Side-chain substitutions in a minibinder against a PASTA domain-containing protein

The surface covered by the binder, on a PASTA domain-containing protein from Alphaproteobacteria, comprised a short helical stretch, several strands, and loops rich in glycine, serine and threonine. The target sequence may represent only one domain of the protein. All structures and binding outcomes described here were predicted by computation, and none was measured.

Target sequence: MNRTAPAMNRRAVTPILLACLLTTSTPALPRSEPAPLRVASSVEGVVVTPLSSLPKAPADPGERELCAHFLKTPQSAAGRQVSAAGWAVTSEARIGRFQAVGFAGRFTQGTSGSCEIAAGNVGIFDGETLRAIVYAPKTPARSIGRAVPFGRDGLRLWDGGLLPLPLADLRLDGADGLGVVPLAPLETFCDGKSLVPNVYSQPITRAREALRQLGWNPVKGPAPDHPQSREAELMKRGVVEVDGCSGTGFGYCSYGYESPAAILSLATVGDADDPAVSSYDVRCRR

Starting sequence of the 94-residue binder: MKLRDAELVDYDAFKFGPIAVLAILIRVDGEDYGLEVQVDESFTEEQLRKVAELAVRYYQEEGIDDAEAKYEIIKEGKRVPKDGKFRRRRFRRR

Folding the sequences together gives this model.
Amino acid sequence: MNRTAPAMNRRAVTPILLACLLTTSTPALPRSEPAPLRVASSVEGVVVTPLSSLPKAPADPGERELCAHFLKTPQSAAGRQVSAAGWAVTSEARIGRFQAVGFAGRFTQGTSGSCEIAAGNVGIFDGETLRAIVYAPKTPARSIGRAVPFGRDGLRLWDGGLLPLPLADLRLDGADGLGVVPLAPLETFCDGKSLVPNVYSQPITRAREALRQLGWNPVKGPAPDHPQSREAELMKRGVVEVDGCSGTGFGYCSYGYESPAAILSLATVGDADDPAVSSYDVRCRR
Amino acid sequence: MKLRDAELVDYDAFKFGPIAVLAILIRVDGEDYGLEVQVDESFTEEQLRKVAELAVRYYQEEGIDDAEAKYEIIKEGKRVPKDGKFRRRRFRRR
């Protein structure tokens, strides 16, 4: 690469007296304070920034008392600090040596006991000391809801919507670095023995084809209770792996896949004929 | 504004593939409705009951008009079981 040519057009003026004054008058930076974390985001609309004190919780939390299923009793010293500052804790997880605390400032109740979270954040703590915050300053559509362990050294950031989807991943970058990155197009599980493509928001028929191309075999689900059930309709479309559908509410369906190394469970949400993937998990065989 | 005659009939939580779901049966003006919401597998029985109670409260004075919620619940007849029952499976405690 050709990044080698600094601008050397500065002609030296007579700096003799200036150099002496500069060297004797410059105080050293305080060494007792830890250096700020190195942070970067490559995800539009999700920001990470160094921060040493919690922001003030919003004065109006909306319908917080109506959203009990999003609230967690803090189990960490960092989480208790966040709660004491007036925020609602939504998640607690570790990322390397750091404690990550998901917290939110505003709640709106939806149907069926669902809730929408706004003013959602993730605080990154070293012990009880806040070091950084992750947030979405002006949500394009969704706020951060929770940070959930994902992979060896990362957290998946889920939005706070009524039907949550991943926003980004938070990853370590060395001992003192953190990055917000897009979800990988291909995830590795089970010591590299299993690969899962990014199927979030894809219709089930496309997700199953992507999974099949990576060696996942659909597991035939139970016979449907009725020929007009949603399970039966999905099976007519070729999705024989449907395990069951909720029948009410947000329209959840579940599906099973297997490979020599693992079992994959998948869920879709919504009432479409070809519903979209909302979540999955992988259980490694041993 | 008219208060709705709503009561909590039953609720149960179950694992649904990779997610946990709380199924809630409510009775509004003598008719039964099934609601479902994703919850966390770690929710205690007390937390699950609180979610169910808040779902009922949604249809009363402090919630929205039940016409909108009733429409969402039974918008597709195939989604609400004919006898008002809903699918459920208890979490297995291990």

At the start, binder F16, P18 and I19 lay against the target strands around Y252 and A267. The binder's third strand met target S112, S114, S246 and T248, while its helix covered L66, H69 and Q109 to T111. Each mutant was made from the running best, initially this design, and compared with it.

Basically, Q38->M pushed predicted binding downward. On the binder's third strand, methionine rested against target Y252, which glutamine had only grazed. However, the pose shifted, and binder L35 and V37 lost target S112 and S114, which may have outweighed the new hydrophobic contact.

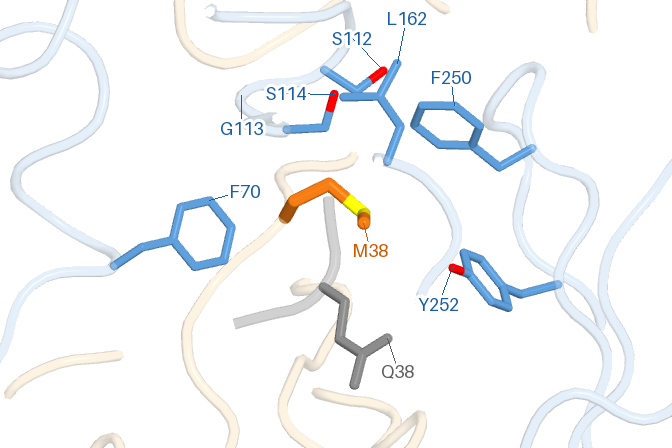
Q38->M near target Y252, F250 and S112 to S114, with the old side chain in gray, the new one in orange and target residues in blue. Dashes in these pictures mark polar contacts in a single prediction; a bond that most other predictions lack is treated as absent in the text.

Carrying K78->P, the binder was predicted to bind about as well as the running best. This loop lysine had only brushed target G247, and proline made no consistent contact. In a shifted pose, binder E36 gained backbone hydrogen bonds to target F250 and G251 but lost its packing against S246. The starting design was retained.

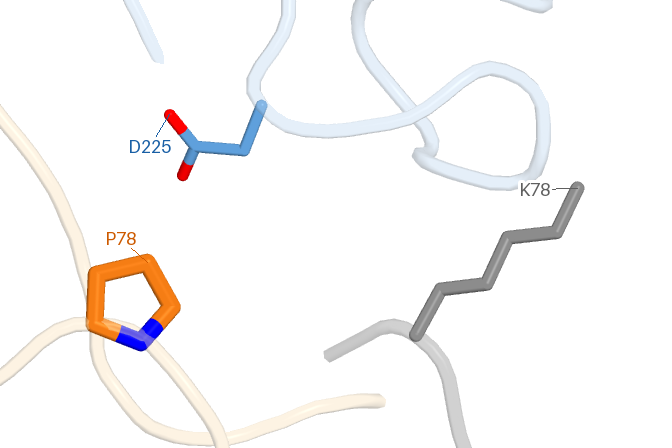
K78->P near target D225, with the old binder superimposed on the new pose.

Per the model, Y58->L together with E72->V probably impaired recognition of the target. The helix tyrosine had covered target Q109, G110 and T111, whereas leucine touched L66 instead, and binder L54 lost its backbone hydrogen bond to Q109 as the pose moved. Loop position 72 made only glancing contacts either way. Removal of the broad aromatic ring is a plausible cause, but neither substitution was examined alone.

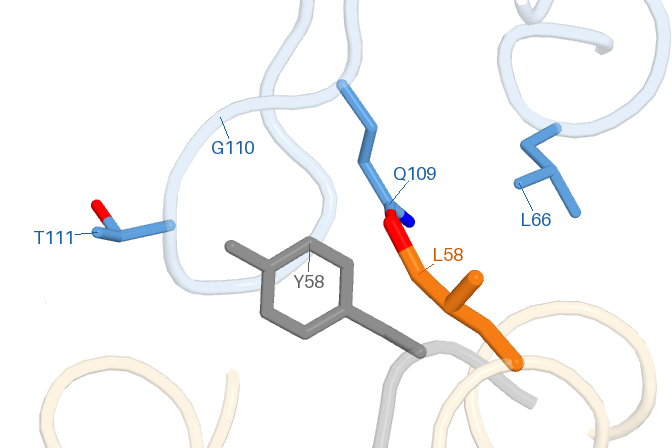
Y58->L with target L66, Q109, G110 and T111.

The E36->K variant's predicted affinity for the target decreased sharply. Glutamate, on the third strand, had hydrogen-bonded to target S246 and T248, and with lysine no reliable pose was obtained. This loop's hydroxyls and backbone amides can donate hydrogen bonds to a carboxylate, an arrangement that lysine presumably could not reproduce.

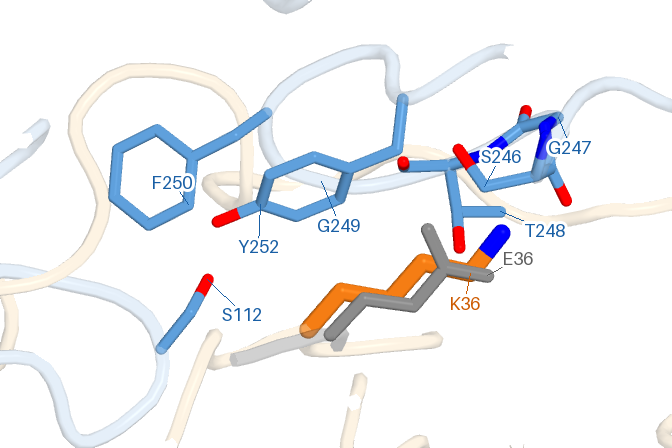
E36->K superimposed on the earlier design's pose, beside target S246 to F250 and Y252.

It would seem that E36->R left predicted affinity much lower. Again, the glutamate's hydrogen bonds gave way to a complex that could not be modelled with confidence. Arginine, like lysine, is long and positively charged, suggesting that the site needed a hydrogen-bond acceptor or could not accommodate such a cation.

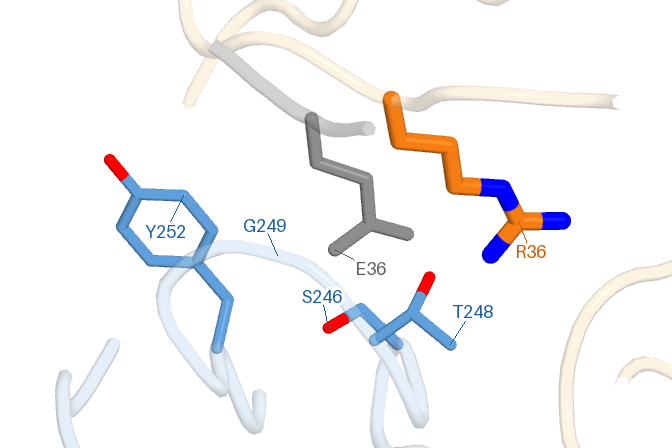
E36->R with target S246, T248, G249 and Y252.

A55->V made predicted binding weaker. Both residues only skimmed target S112 and G113 from the binder's helix. Binder D40 gained a salt bridge to target K72, but V37 lost S114 and L54 lost its hydrogen bond to Q109. The branched valine may have disturbed the seating of the helix.

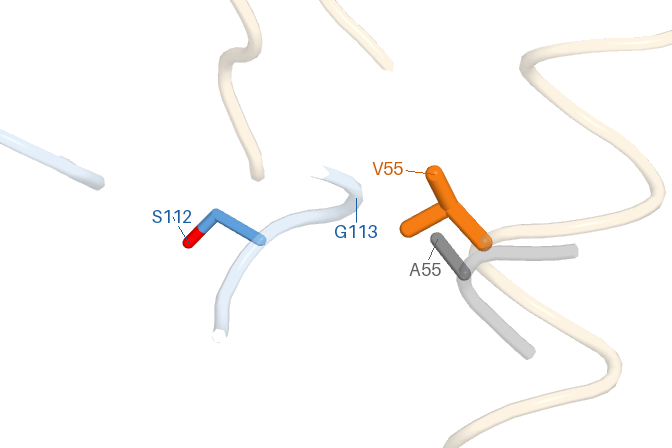
A55->V with target S112 and G113.

Basically, V51->L left modelled binding where it was. The longer helix side chain kept target H69 and also reached G113, while binder L54 lost its hydrogen bond to Q109 and F16 lost C253. Gains and losses apparently balanced, and valine was kept.

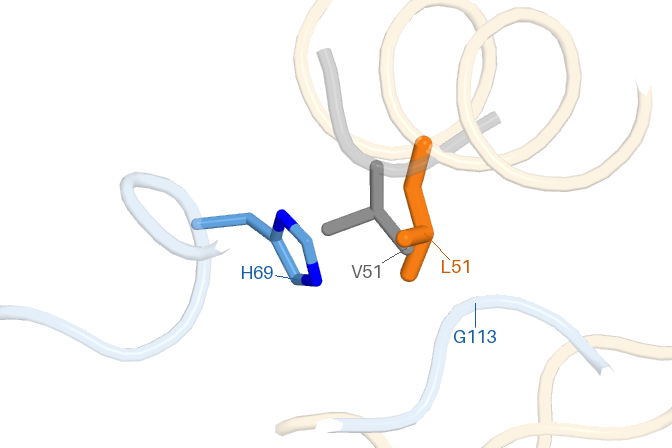
V51->L with target H69 and G113.

Carrying I24->G and R87->S, the binder was predicted to bind less well than the running best. I24, on the second strand, had lightly touched target S112, whereas glycine made no lasting contact, and neither did either residue at loop position 87. The pose shifted and binder E36 lost its hydrogen bond to T248. Glycine may have loosened the binder's sheet, although the two effects could not be separated.

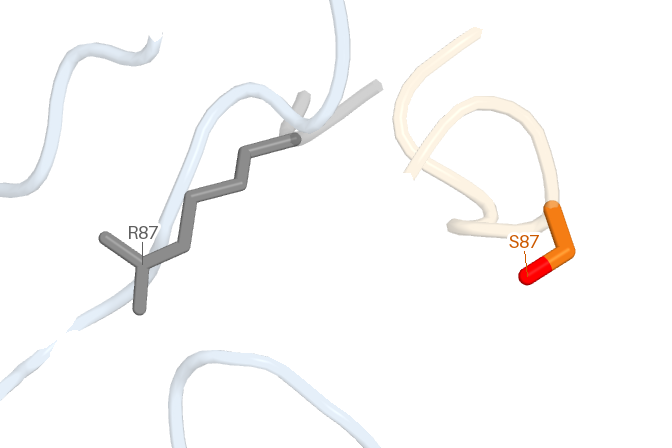
R87->S with the old binder superimposed on the new pose and no target residue near enough to be drawn.

Per the model, L54->K probably impaired recognition of the target. Lysine still lay against target L66, but a hydrogen bond to the backbone of E65 replaced the backbone bond with Q109. Binder F16 also lost C253. A nonpolar side chain may be the better partner for L66 at this point on the helix.

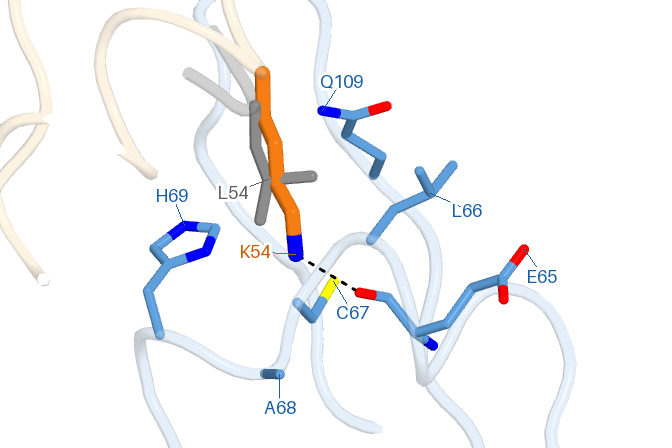
L54->K with target E65 to H69 and Q109.

The E76->Y variant's computed affinity for the target was roughly maintained. Tyrosine reached target T111 from a binder loop where glutamate had made no regular contact. The added contact brought no evident benefit, and the substitution was not carried forward.

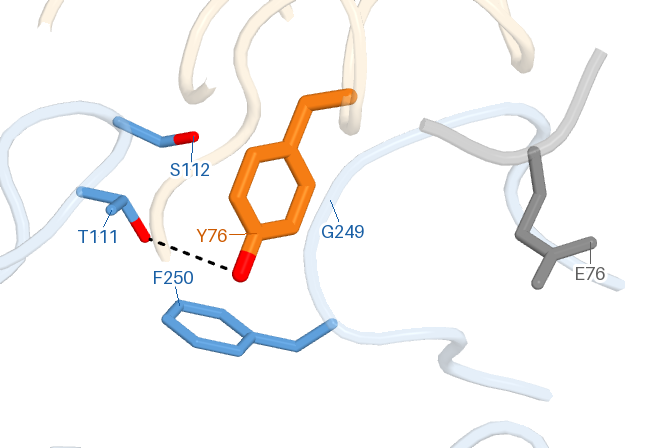
E76->Y near target T111, S112, G249 and F250, with the old binder superimposed on the new pose.

It would seem that F16->Y left predicted affinity about where it was. On the first strand, tyrosine kept target C245, S246 and Y252 but gave up G244, C253 and S254. The pose shifted, with binder I19 gaining S279 and hydrogen bonds to T248 and Q109 disappearing. These contacts did not readily explain the unchanged outcome, and phenylalanine was retained.

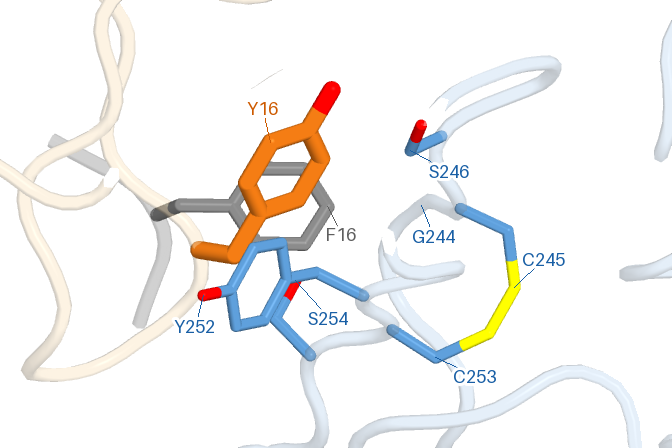
F16->Y with target G244 to S246 and Y252 to S254.

E36->D made predicted binding stronger. Aspartate kept the hydrogen bond to target S246 and, in place of the one to T248, bonded to the backbone of F250 while nestling against G249 and Y252. Taken with the lysine and arginine mutants, this suggested that the loop preferred a carboxylate and fitted the shorter one better. This mutant became the running best.

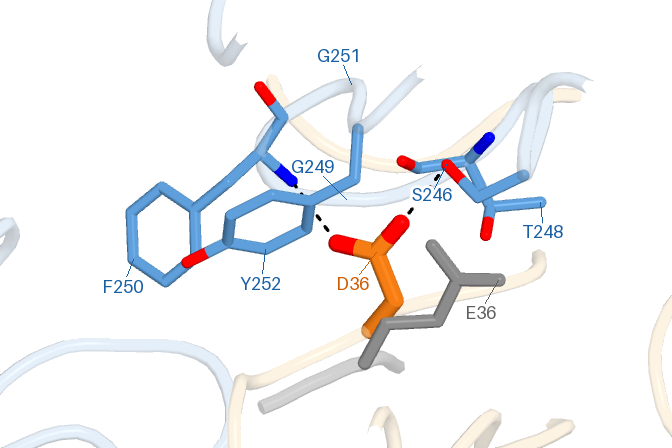
E36->D with target S246 and T248 to Y252.

Basically, P18->I with K78->R pushed predicted binding steeply downward. No dependable pose remained. The loop proline had sat against target S265 to A267 and S279 to D281, whereas K78 had no stable contact in the running best. Loss of the compact, rigid proline is the likelier explanation, though this pair did not isolate it.

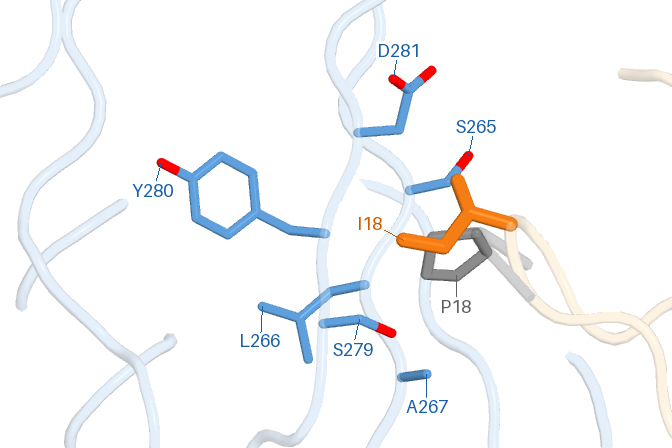
P18->I with target S265 to A267 and S279 to D281.

Carrying P18->W, the binder was expected to bind more weakly than the running best. It adopted a different pose, with tryptophan against target F70, I117, R146, W158 and P164 instead of the strands that had held proline. As with isoleucine, the replacement may have been too bulky for that site or unable to preserve the shape of the binder's loop.

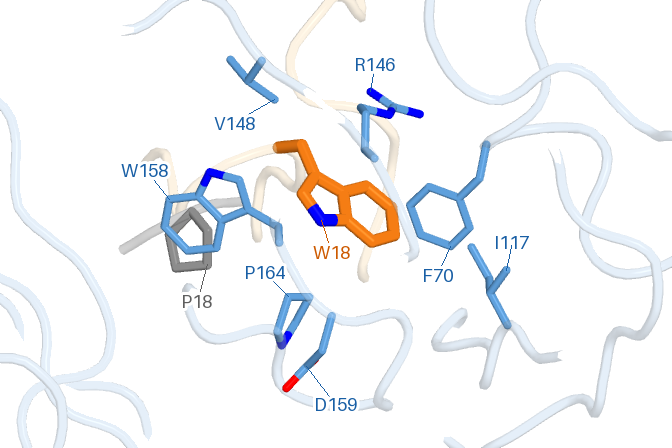
P18->W near target F70, I117, R146, W158 and P164, with the old binder superimposed on the new pose.

Per the model, F14->Y probably enhanced recognition of the target. Phenylalanine, on the first strand, had no persistent target contact, and tyrosine only just reached S246. A hydroxyl might suit this polar edge, but so slight a contact did not explain the gain. The substitution joined E36->D in the running best.

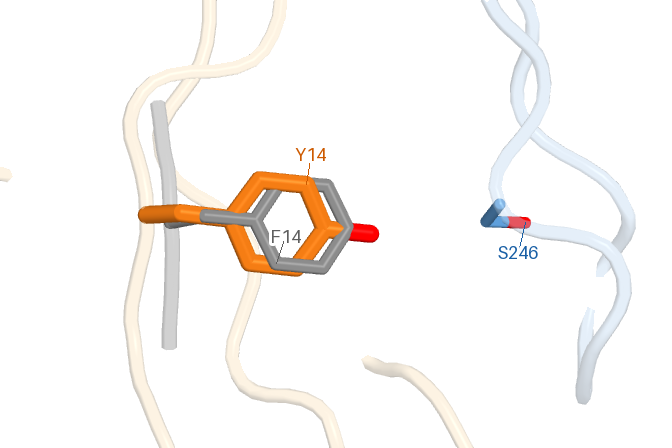
F14->Y with target S246.

With F16->L and E61->K together, predicted affinity for the target increased. Leucine kept target G244, Y252, C253 and S254 while releasing C245 and S246. On the helix, where glutamate had lacked a steady partner, lysine formed a salt bridge with target E63. The pose shifted and binder Y71 gained target D271. Charge complementarity, the smaller hydrophobic side chain or both could have been responsible, and both substitutions were carried forward.

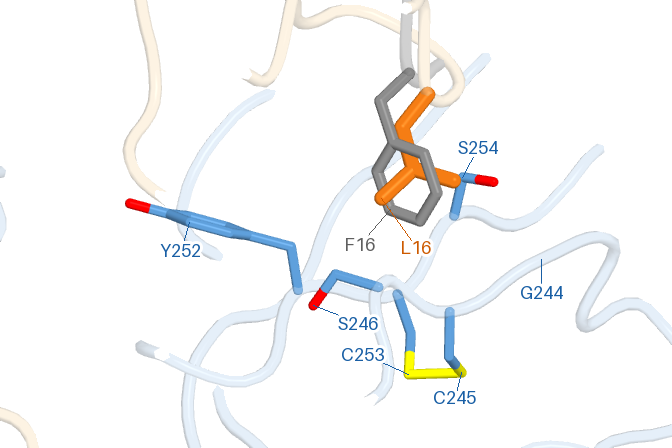
F16->L with target G244 to S246 and Y252 to S254.

It would seem that L16->Y left predicted affinity lower. Tyrosine lay against target G244, C245 and S246, abandoning Y252, C253 and S254, and binder Y71 lost D271 as the pose moved. Tyrosine had earlier matched phenylalanine here while keeping Y252, so its cost may have depended on losing that contact or on the substitutions acquired since. Leucine was retained.

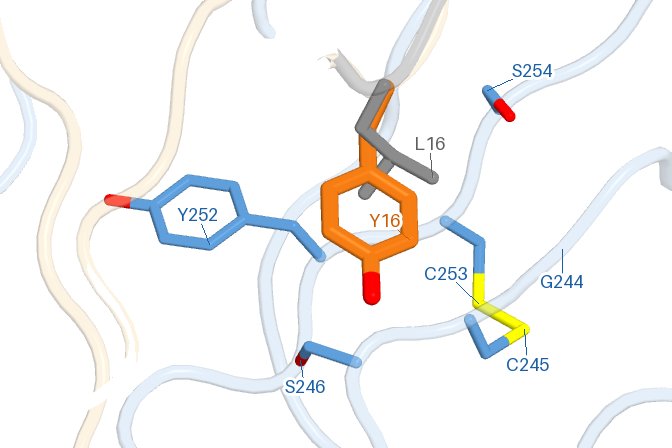
L16->Y with target G244 to S246 and Y252 to S254.

The best design overall therefore carried F14->Y, F16->L, E36->D and E61->K. It was predicted to bind far better than the starting design, and its interface was modelled with confidence.

Final sequence: MKLRDAELVDYDAYKLGPIAVLAILIRVDGEDYGLDVQVDESFTEEQLRKVAELAVRYYQKEGIDDAEAKYEIIKEGKRVPKDGKFRRRRFRRR

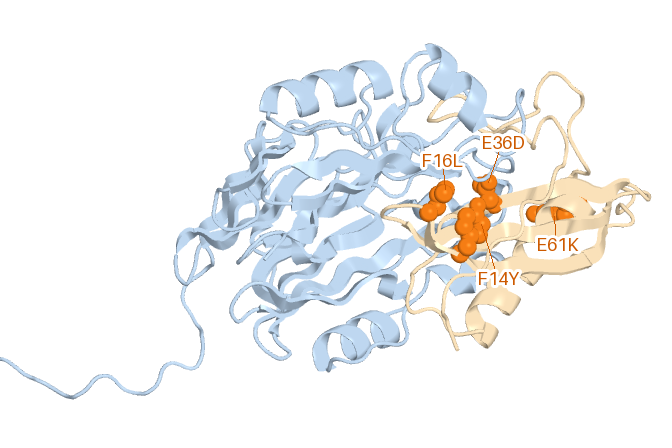
The final complex, with the target in pale blue, the binder in pale orange and side chains that differ from the start as orange spheres.

For this target, the predictions favored a short carboxylate at binder position 36, which in the final complex hydrogen-bonded to target S246, T248 and the backbone of F250. They also favored proline at 18 against the strands bearing A267 and Y280, flanked by hydrophobic L16 and I19 against target Y252. Tyrosine was preferred to phenylalanine at 14, for unclear reasons.

Along the binder's helix, the favored pattern was valine or leucine at 51 against target H69, leucine at 54 against L66, a small residue at 55, tyrosine at 58 over Q109 to T111, and lysine at 61 opposite E63. Support for L16, Y58 and K61 came partly or wholly from paired substitutions. The predictions argued against positive charge at 36 or 54, methionine at 38, bulkier residues at 18 or 55, and tyrosine in place of L16. New contacts alone, as at 38 and 76, did not ensure better predicted binding.